Biochemist: Which surface of bacterial large ribosomal subunit protein bL9 does this 78-residue minibinder cover?

The target sequence is: MKVIMLQTVKKVGQQGQVLEVSEGYARNFLLPKGYAVEASKGNVKSLDEQKKSEERKKEKELEEAKKFADKITNTSLSMKAKSGEGGKLFGSVTSKDIAELLAKKGIKVDKRKIELSEPIKSLGEYELNVKLYPEINATLKVKISQ

The starting binder is: SREERKERQREELEFLKYLVGREHDRKVFAIHRKLEGFAEDDESPEVERLQDQPGLLQEKWEEFMERYYAELRRIEAQ

Computed backbone of the complex, before any changes:
Amino acid sequence: MKVIMLQTVKKVGQQGQVLEVSEGYARNFLLPKGYAVEASKGNVKSLDEQKKSEERKKEKELEEAKKFADKITNTSLSMKAKSGEGGKLFGSVTSKDIAELLAKKGIKVDKRKIELSEPIKSLGEYELNVKLYPEINATLKVKISQ
Amino acid sequence: SREERKERQREELEFLKYLVGREHDRKVFAIHRKLEGFAEDDESPEVERLQDQPGLLQEKWEEFMERYYAELRRIEAQ
Repeated sequence: MKVIMLQTVKKVGQQGQVLEVSEGYARNFLLPKGYAVEASKGNVKSLDEQKKSEERKKEKELEEAKKFADKITNTSLSMKAKSGEGGKLFGSVTSKDIAELLAKKGIKVDKRKIELSEPIKSLGEYELNVKLYPEINATLKVKISQ
Repeated sequence: SREERKERQREELEFLKYLVGREHDRKVFAIHRKLEGFAEDDESPEVERLQDQPGLLQEKWEEFMERYYAELRRIEAQ
């Protein structure tokens, strides 16, 4: 017998979960106590459609993140900065500065997704990790020169 | 006949389900009754072990029902 849990019963099932339970357990405990309701065709169908919609949304987001990662990985940023002796910058380059440069190339990335533990203070070539989705990362190439 | 054999097999399967369900229900109810005797915030090892038991019985019931449905499909396909 299938039921929809109305509240969590510890280790048995969580609120909103559809479970296959014994008829006796449902009829004599879960239903009378208000812990569950019988899964109607309409209720089960609505829950299944919602799960499928969420799965399709996640798949679309993942695919979009992969395409975006490829775009970032194939992008090379060049930035001119004033430097002193030994190639040290008079200022620094932050993730905000990098995000702004990406935006000028039509690539909008949240600066917090650009992994930069400390501002860049020297000329050089850098490869920065960009987190786009829990399992999707891109490598951003940045060259800072005079 | 084939249909008579199928019907007998269905009846045997339903009786097995009844026996398994009766034993399952007896165990589950006994555990819930014991848990009602403890405070809601009781975290003792005894309470924790009891709280795990209904979930374990539920898993076994789900495993049985998978076999039940598979056997029912096998009978119908004869």

Structural biologist: The binder's first helix lies against the target's Ser22 and a helix carrying Gly24, Tyr25, Asn28 and Phe29. Its second helix covers the target's strand at Glu20 and Val21 and the loop at Lys10 and Lys11. All the structures and binding outcomes here are computed, not measured. Each trial is compared with the incumbent, the best design so far.

Biochemist: What happens with D25N, in the first helix?

Structural biologist: The binder's Asp25 hydrogen-bonds to target Ser22 and the Tyr25 backbone, and rests against Gly24. The substitution is predicted to impair binding. The variant has no reliable docked arrangement, and since asparagine is nearly the same size, I infer that the carboxylate matters.

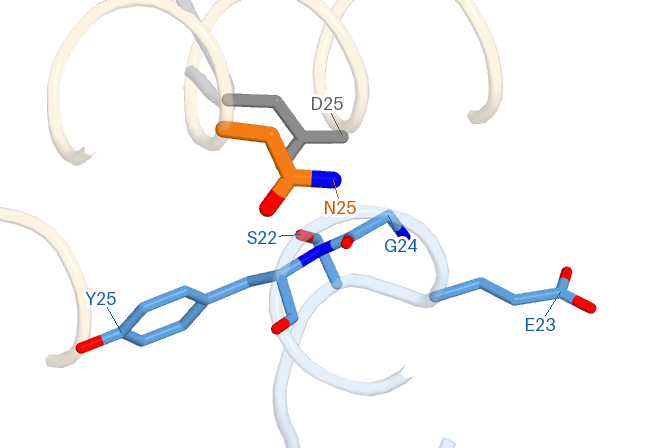
D25N overlaid on the incumbent's pose, with the old side chain gray, the new one orange, and target Ser22, Glu23, Gly24 and Tyr25 blue. The close-ups each come from a single predicted structure, whose polar contacts are dashed; the text counts only contacts that most of the models share.

Biochemist: And G55Q, in the second helix?

Structural biologist: Gly55 only grazes target Lys11 and Val12. Glutamine underperforms in silico, and the binder's placement becomes uncertain. There may be little room for a side chain beside that loop.

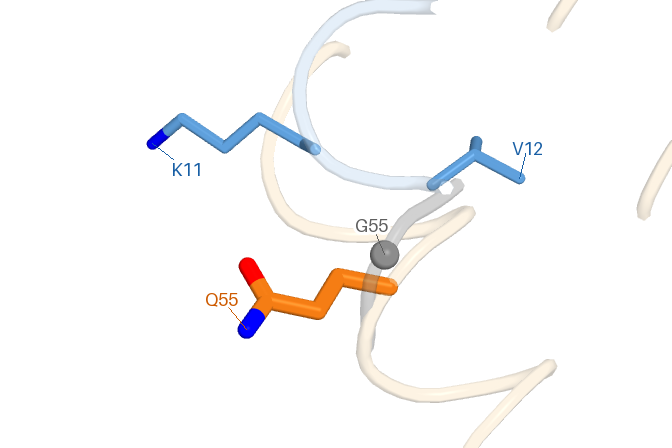
G55Q beside target Lys11 and Val12.

Biochemist: What does V28I do?

Structural biologist: Val28, in the first helix, sits against target Tyr25. Isoleucine is predicted to improve binding, so this variant becomes the incumbent. Ile28 keeps the contact, and the binder's Phe29 now meets Tyr25 too. The extra carbon probably makes a snugger hydrophobic seat for that ring.

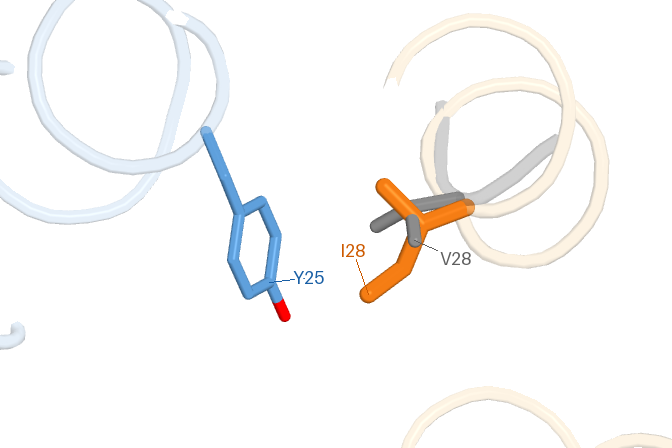
V28I beside target Tyr25.

Biochemist: How about Y69N?

Structural biologist: Tyr69, in the second helix, lies against target Glu20 and hydrogen-bonds to it. This variant underperforms the incumbent in silico. Asn69 makes no lasting contact with the target, presumably because it is too short to reach the glutamate.

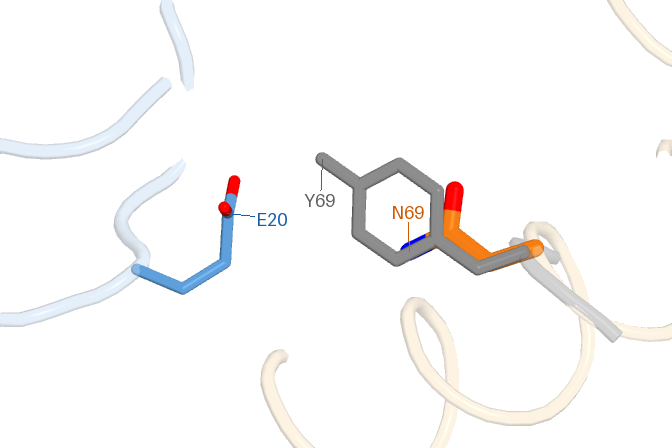
Y69N with target Glu20.

Biochemist: What comes of P54Y?

Structural biologist: Pro54, also in the second helix, just brushes target Val12. Predicted binding is about the same, so proline stays. Tyr54 contacts target Val12 and Tyr25 and hydrogen-bonds to the latter, while the binder's Trp61 gains contact with target Glu20. However, the binder's His32 loses its hydrogen bond and packing with Tyr25, so gains and losses may cancel.

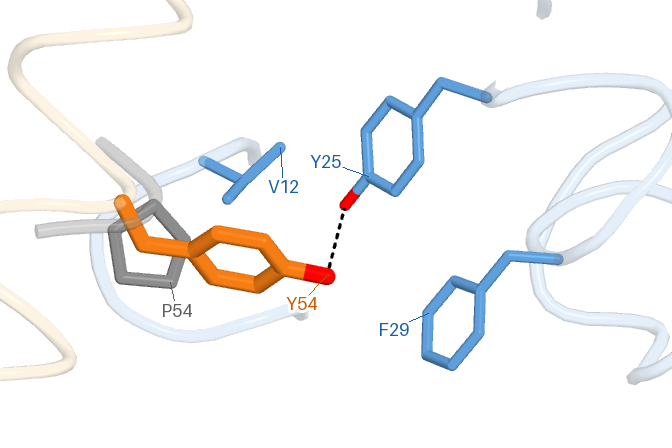
P54Y with target Val12, Tyr25 and Phe29.

Biochemist: And D25S?

Structural biologist: In the incumbent, Asp25 hydrogen-bonds to target Ser22 and touches Gly24. Serine is predicted to impair binding, and no dependable pose emerges. Its short, neutral hydroxyl seems a poor stand-in for a carboxylate.

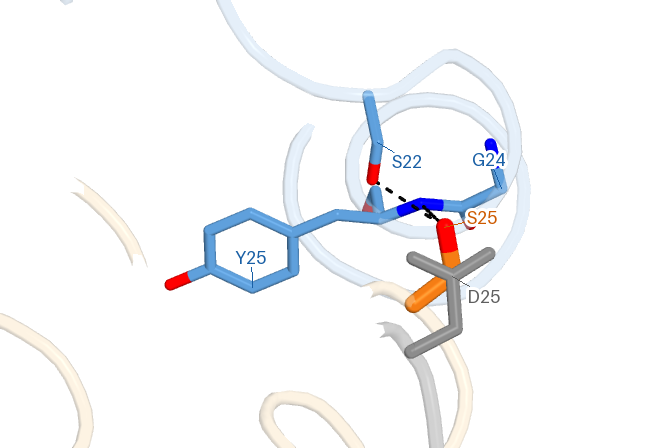
D25S near target Ser22, Gly24 and Tyr25.

Biochemist: Q51E adds a negative charge to the second helix. How does it fare?

Structural biologist: Gln51 rests on target Lys10 and hydrogen-bonds to it. The variant comes out about level in silico and is not kept. Glu51 forms a salt bridge with Lys10, while the binder's His32 loses its packing on target Tyr25. In water, a salt bridge may be worth little more than the hydrogen bond it replaces.

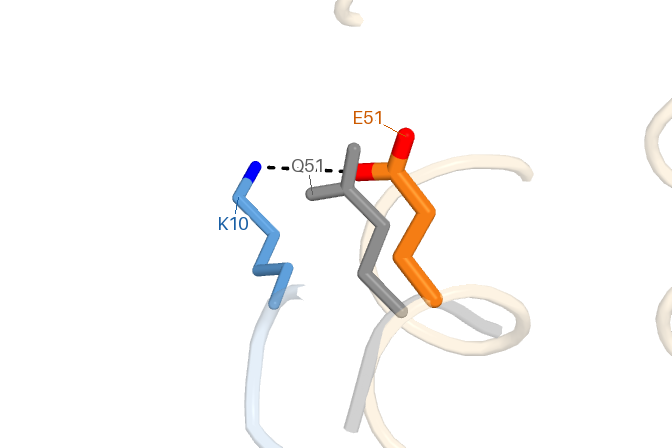
Q51E beside target Lys10.

Biochemist: What about M65N?

Structural biologist: Met65, in the second helix, leans on target Glu20. The substitution is predicted to impair binding severely. The complex cannot be modelled with confidence, but a likely reason is that short, polar asparagine cannot cover the glutamate's carbon chain as methionine can. It also suits helices less well.

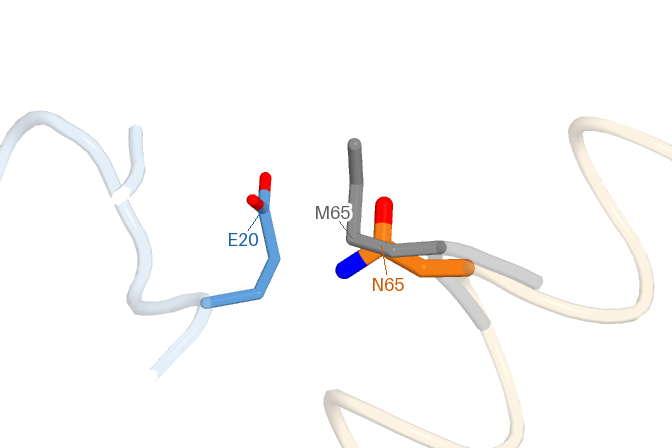
M65N with target Glu20.

Biochemist: And E62Q, about a turn away?

Structural biologist: Glu62 has only marginal contact with target Leu19 and Glu20. The prediction hardly moves, and the incumbent stands. Gln62 is just as peripheral, suggesting that this charge matters little.

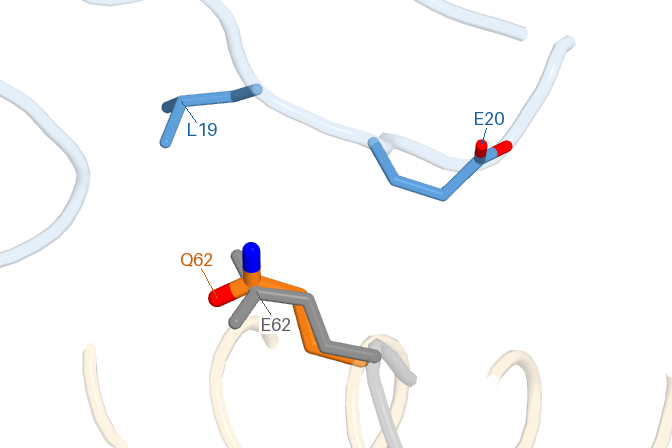
E62Q near target Leu19 and Glu20.

Biochemist: What does Q58M do?

Structural biologist: Gln58, in the second helix, touches target Val12 and hydrogen-bonds to the backbone of Glu20. Methionine underperforms in silico, with no trustworthy pose. It has similar reach but lacks the amide, so the lost bond to the target's strand is the probable cause.

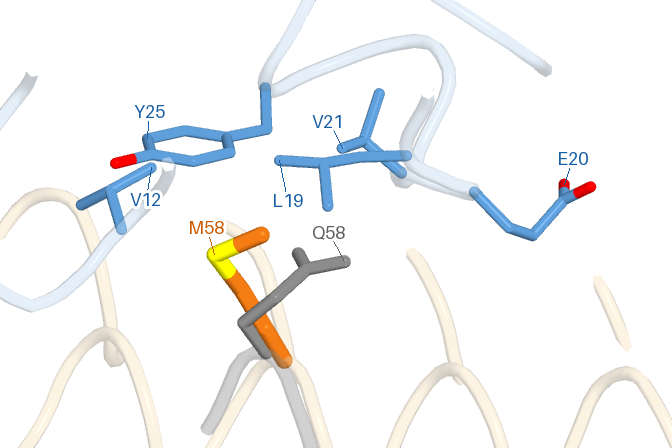
Q58M with target Val12, Leu19, Glu20, Val21 and Tyr25.

Biochemist: How does D25L fare?

Structural biologist: It replaces the aspartate that meets target Ser22 and Gly24, and it underperforms by a wide margin in silico. Where this variant sits is unclear. Leucine's side chain cannot hydrogen-bond, so it may cover polar groups without satisfying them.

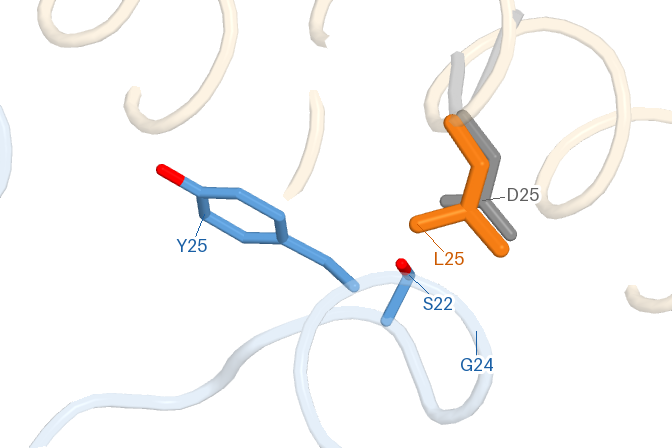
D25L overlaid on the incumbent's pose, with target Ser22, Gly24 and Tyr25.

Biochemist: And next door, H24T?

Structural biologist: The binder's His24 only skims target Ser22. Threonine is predicted to impair binding greatly, leaving no convincing pose. That faint contact doesn't explain so large a loss, though threonine might unsettle the helix beside Asp25.

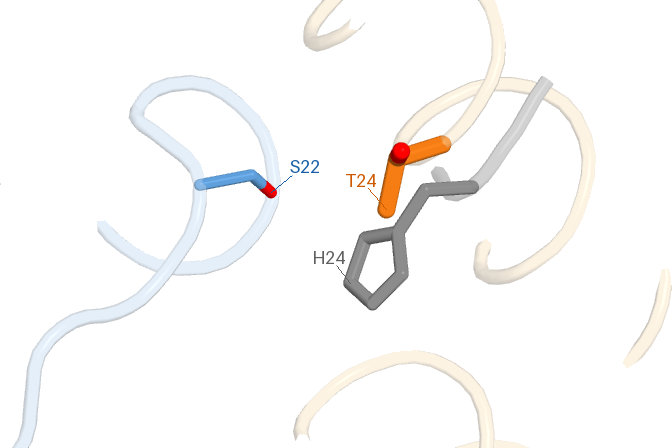
H24T beside target Ser22.

Biochemist: E36R reverses a charge in the first helix. What follows?

Structural biologist: Glu36 is at the edge of contact with target Lys33. Arginine underperforms in silico, and its contacts cannot be assigned reliably. It may turn a loose attraction to the lysine into repulsion.

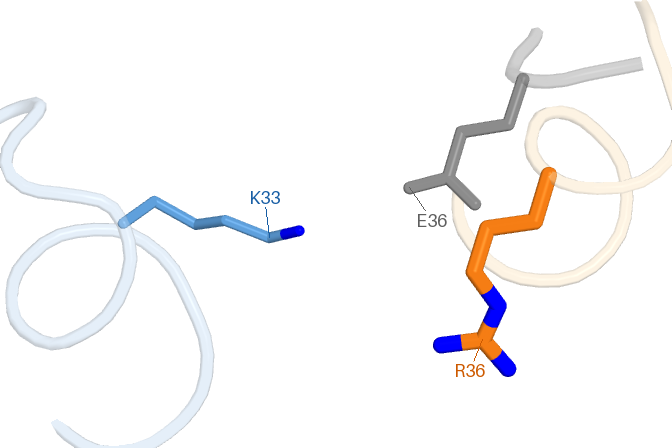
E36R near target Lys33.

Biochemist: What about D25Y?

Structural biologist: Again the starting point is Asp25, bonded to target Ser22 and resting on Gly24. Tyrosine is predicted to impair binding sharply, with no credible docking. The ring is probably too bulky here. Asparagine, serine, leucine and tyrosine all remove the charge, and the larger, more hydrophobic pair cost the most.

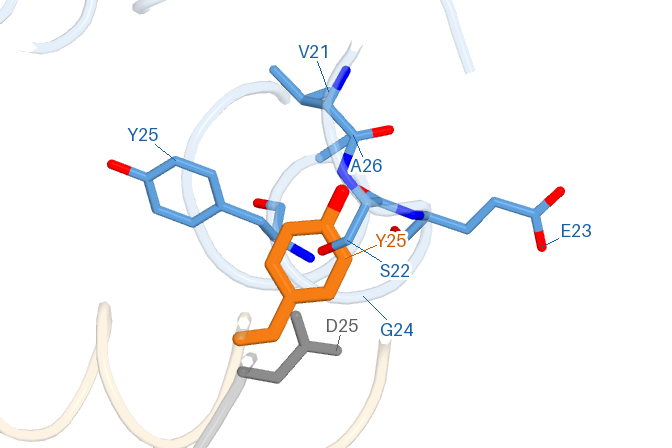
D25Y overlaid on the incumbent's pose, with target residues Val21 through Ala26.

Biochemist: And H32Y?

Structural biologist: His32, in the first helix, hydrogen-bonds to target Tyr25 and lies against both that ring and target Phe29. The variant outperforms the incumbent in silico, so H32Y is carried forward with V28I. Tyr32 makes the same kinds of contact, and its larger ring may simply fit this aromatic patch more fully.

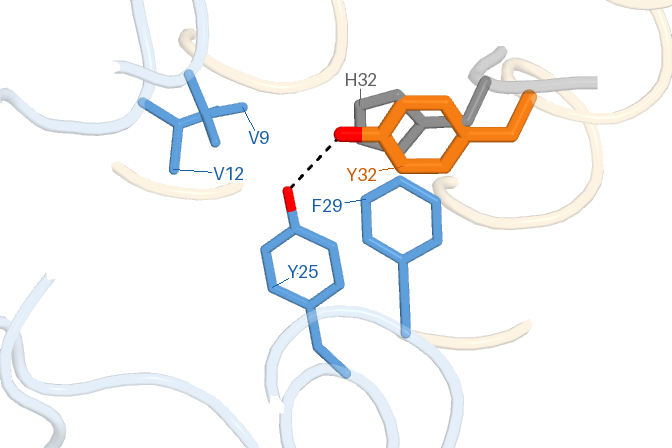
H32Y with target Val9, Val12, Tyr25 and Phe29.

Biochemist: What happens with P54V?

Structural biologist: Pro54 now lightly brushes target Val12 and Tyr25. Valine is predicted to improve binding greatly and joins the incumbent. Val54 touches those residues just as lightly, but the binder's Gln51 and Trp61 gain packing against target Lys10 and Glu20, respectively. Replacing proline may let the second helix settle better. Tyrosine also removed the proline, with no net gain, so valine's compactness may matter, although that trial preceded H32Y.

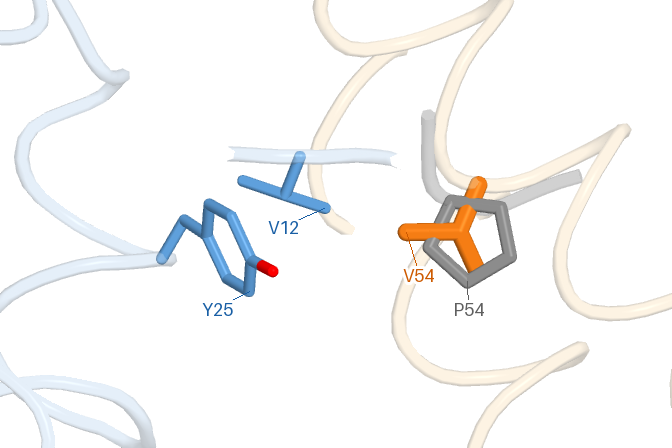
P54V near target Val12 and Tyr25.

Biochemist: How about F29D?

Structural biologist: The binder's Phe29, in the first helix, spreads across target Gly24, Tyr25, Asn28 and Phe29. Predicted binding is essentially unchanged, so phenylalanine remains. Asp29 touches only target Phe29, but the binder's Asp25 gains a hydrogen bond to the target's Gly24 backbone, and Ile28 reaches target Phe29. Those adjustments may offset the missing ring.

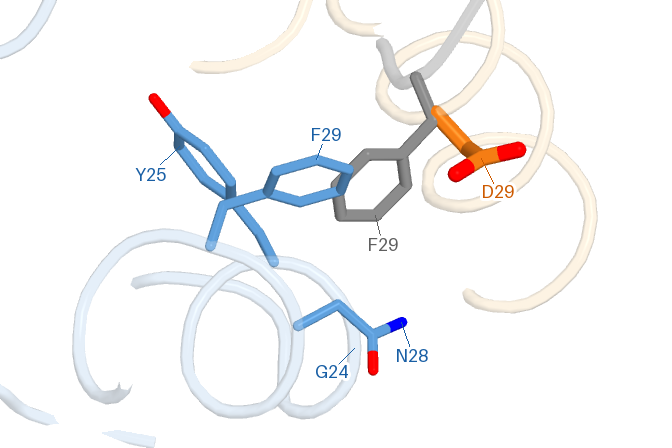
F29D with target Gly24, Tyr25, Asn28 and Phe29.

Biochemist: And E48D?

Structural biologist: Glu48, in the second helix, scarcely reaches target Lys11. The variant roughly matches the incumbent in silico and is not adopted. Asp48 forms a salt bridge with Lys11, which perhaps adds little because the binder's Asp52 already pairs with that lysine.

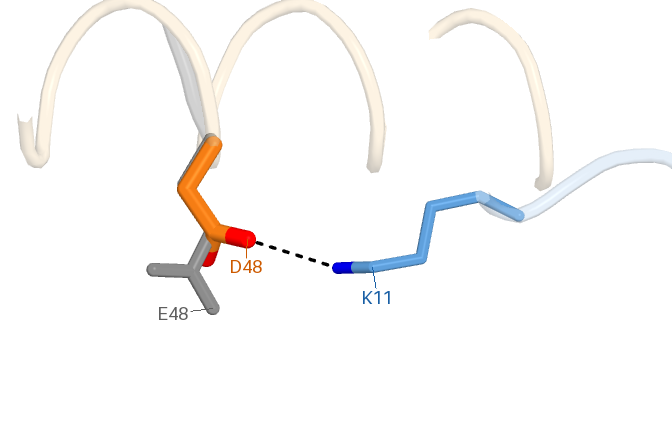
E48D beside target Lys11.

Biochemist: What does Y69W do?

Structural biologist: Tyr69 has both a hydrogen bond and side-chain packing with target Glu20. Tryptophan makes no appreciable difference to predicted binding, and tyrosine is retained. Trp69 only grazes Glu20, so the hydrogen bond looks dispensable. Given the loss with asparagine, aromatic bulk may be what counts.

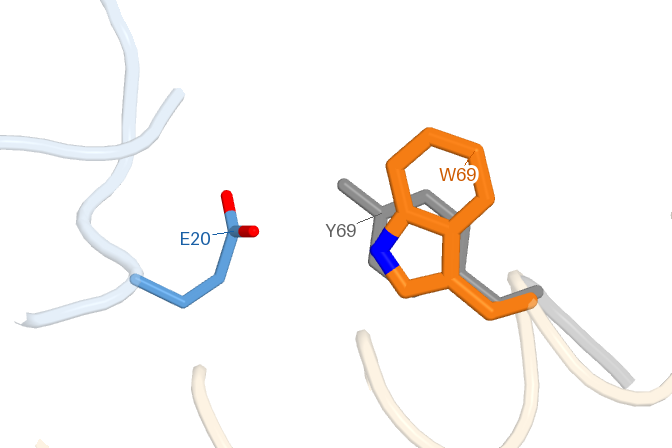
Y69W with target Glu20.

Biochemist: Which design is best overall?

Structural biologist: The one carrying V28I+H32Y+P54V, which far outperforms the starting binder in silico and has a confidently predicted interface.

Its sequence is: SREERKERQREELEFLKYLVGREHDRKIFAIYRKLEGFAEDDESPEVERLQDQVGLLQEKWEEFMERYYAELRRIEAQ

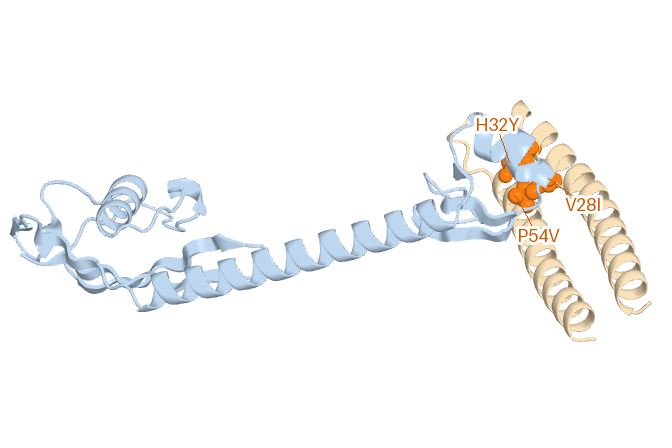
The final complex, with the target pale blue, the binder pale orange and the side chains that differ from the start as orange spheres.

Biochemist: So what does this target want from a binder?

Structural biologist: On the binder's first helix, the predictions favor aspartate at position 25, bonded to target Ser22, over every alternative tried. They also favor enclosing target Tyr25 with a branched hydrophobic side chain, Ile28, and a hydrogen-bonding ring, Tyr32. The binder's Phe29 shares that patch but appears replaceable.

On the second helix, they favor compact valine at 54, glutamine's amide at 58 for the target's backbone, and methionine at 65 with a large aromatic at 69 beside target Glu20. Trp61 bonds to the backbone of target Val21 and Asp52 pairs with target Lys11, though neither is tested by substitution. Extra salt bridges to the target's loop lysines bring no predicted gain.

The predictions argue against asparagine at binder positions 65 and 69, and methionine at 58. They also disfavor threonine at 24, arginine at 36 and glutamine at 55, so a residue that hardly contacts the target is not necessarily free to change.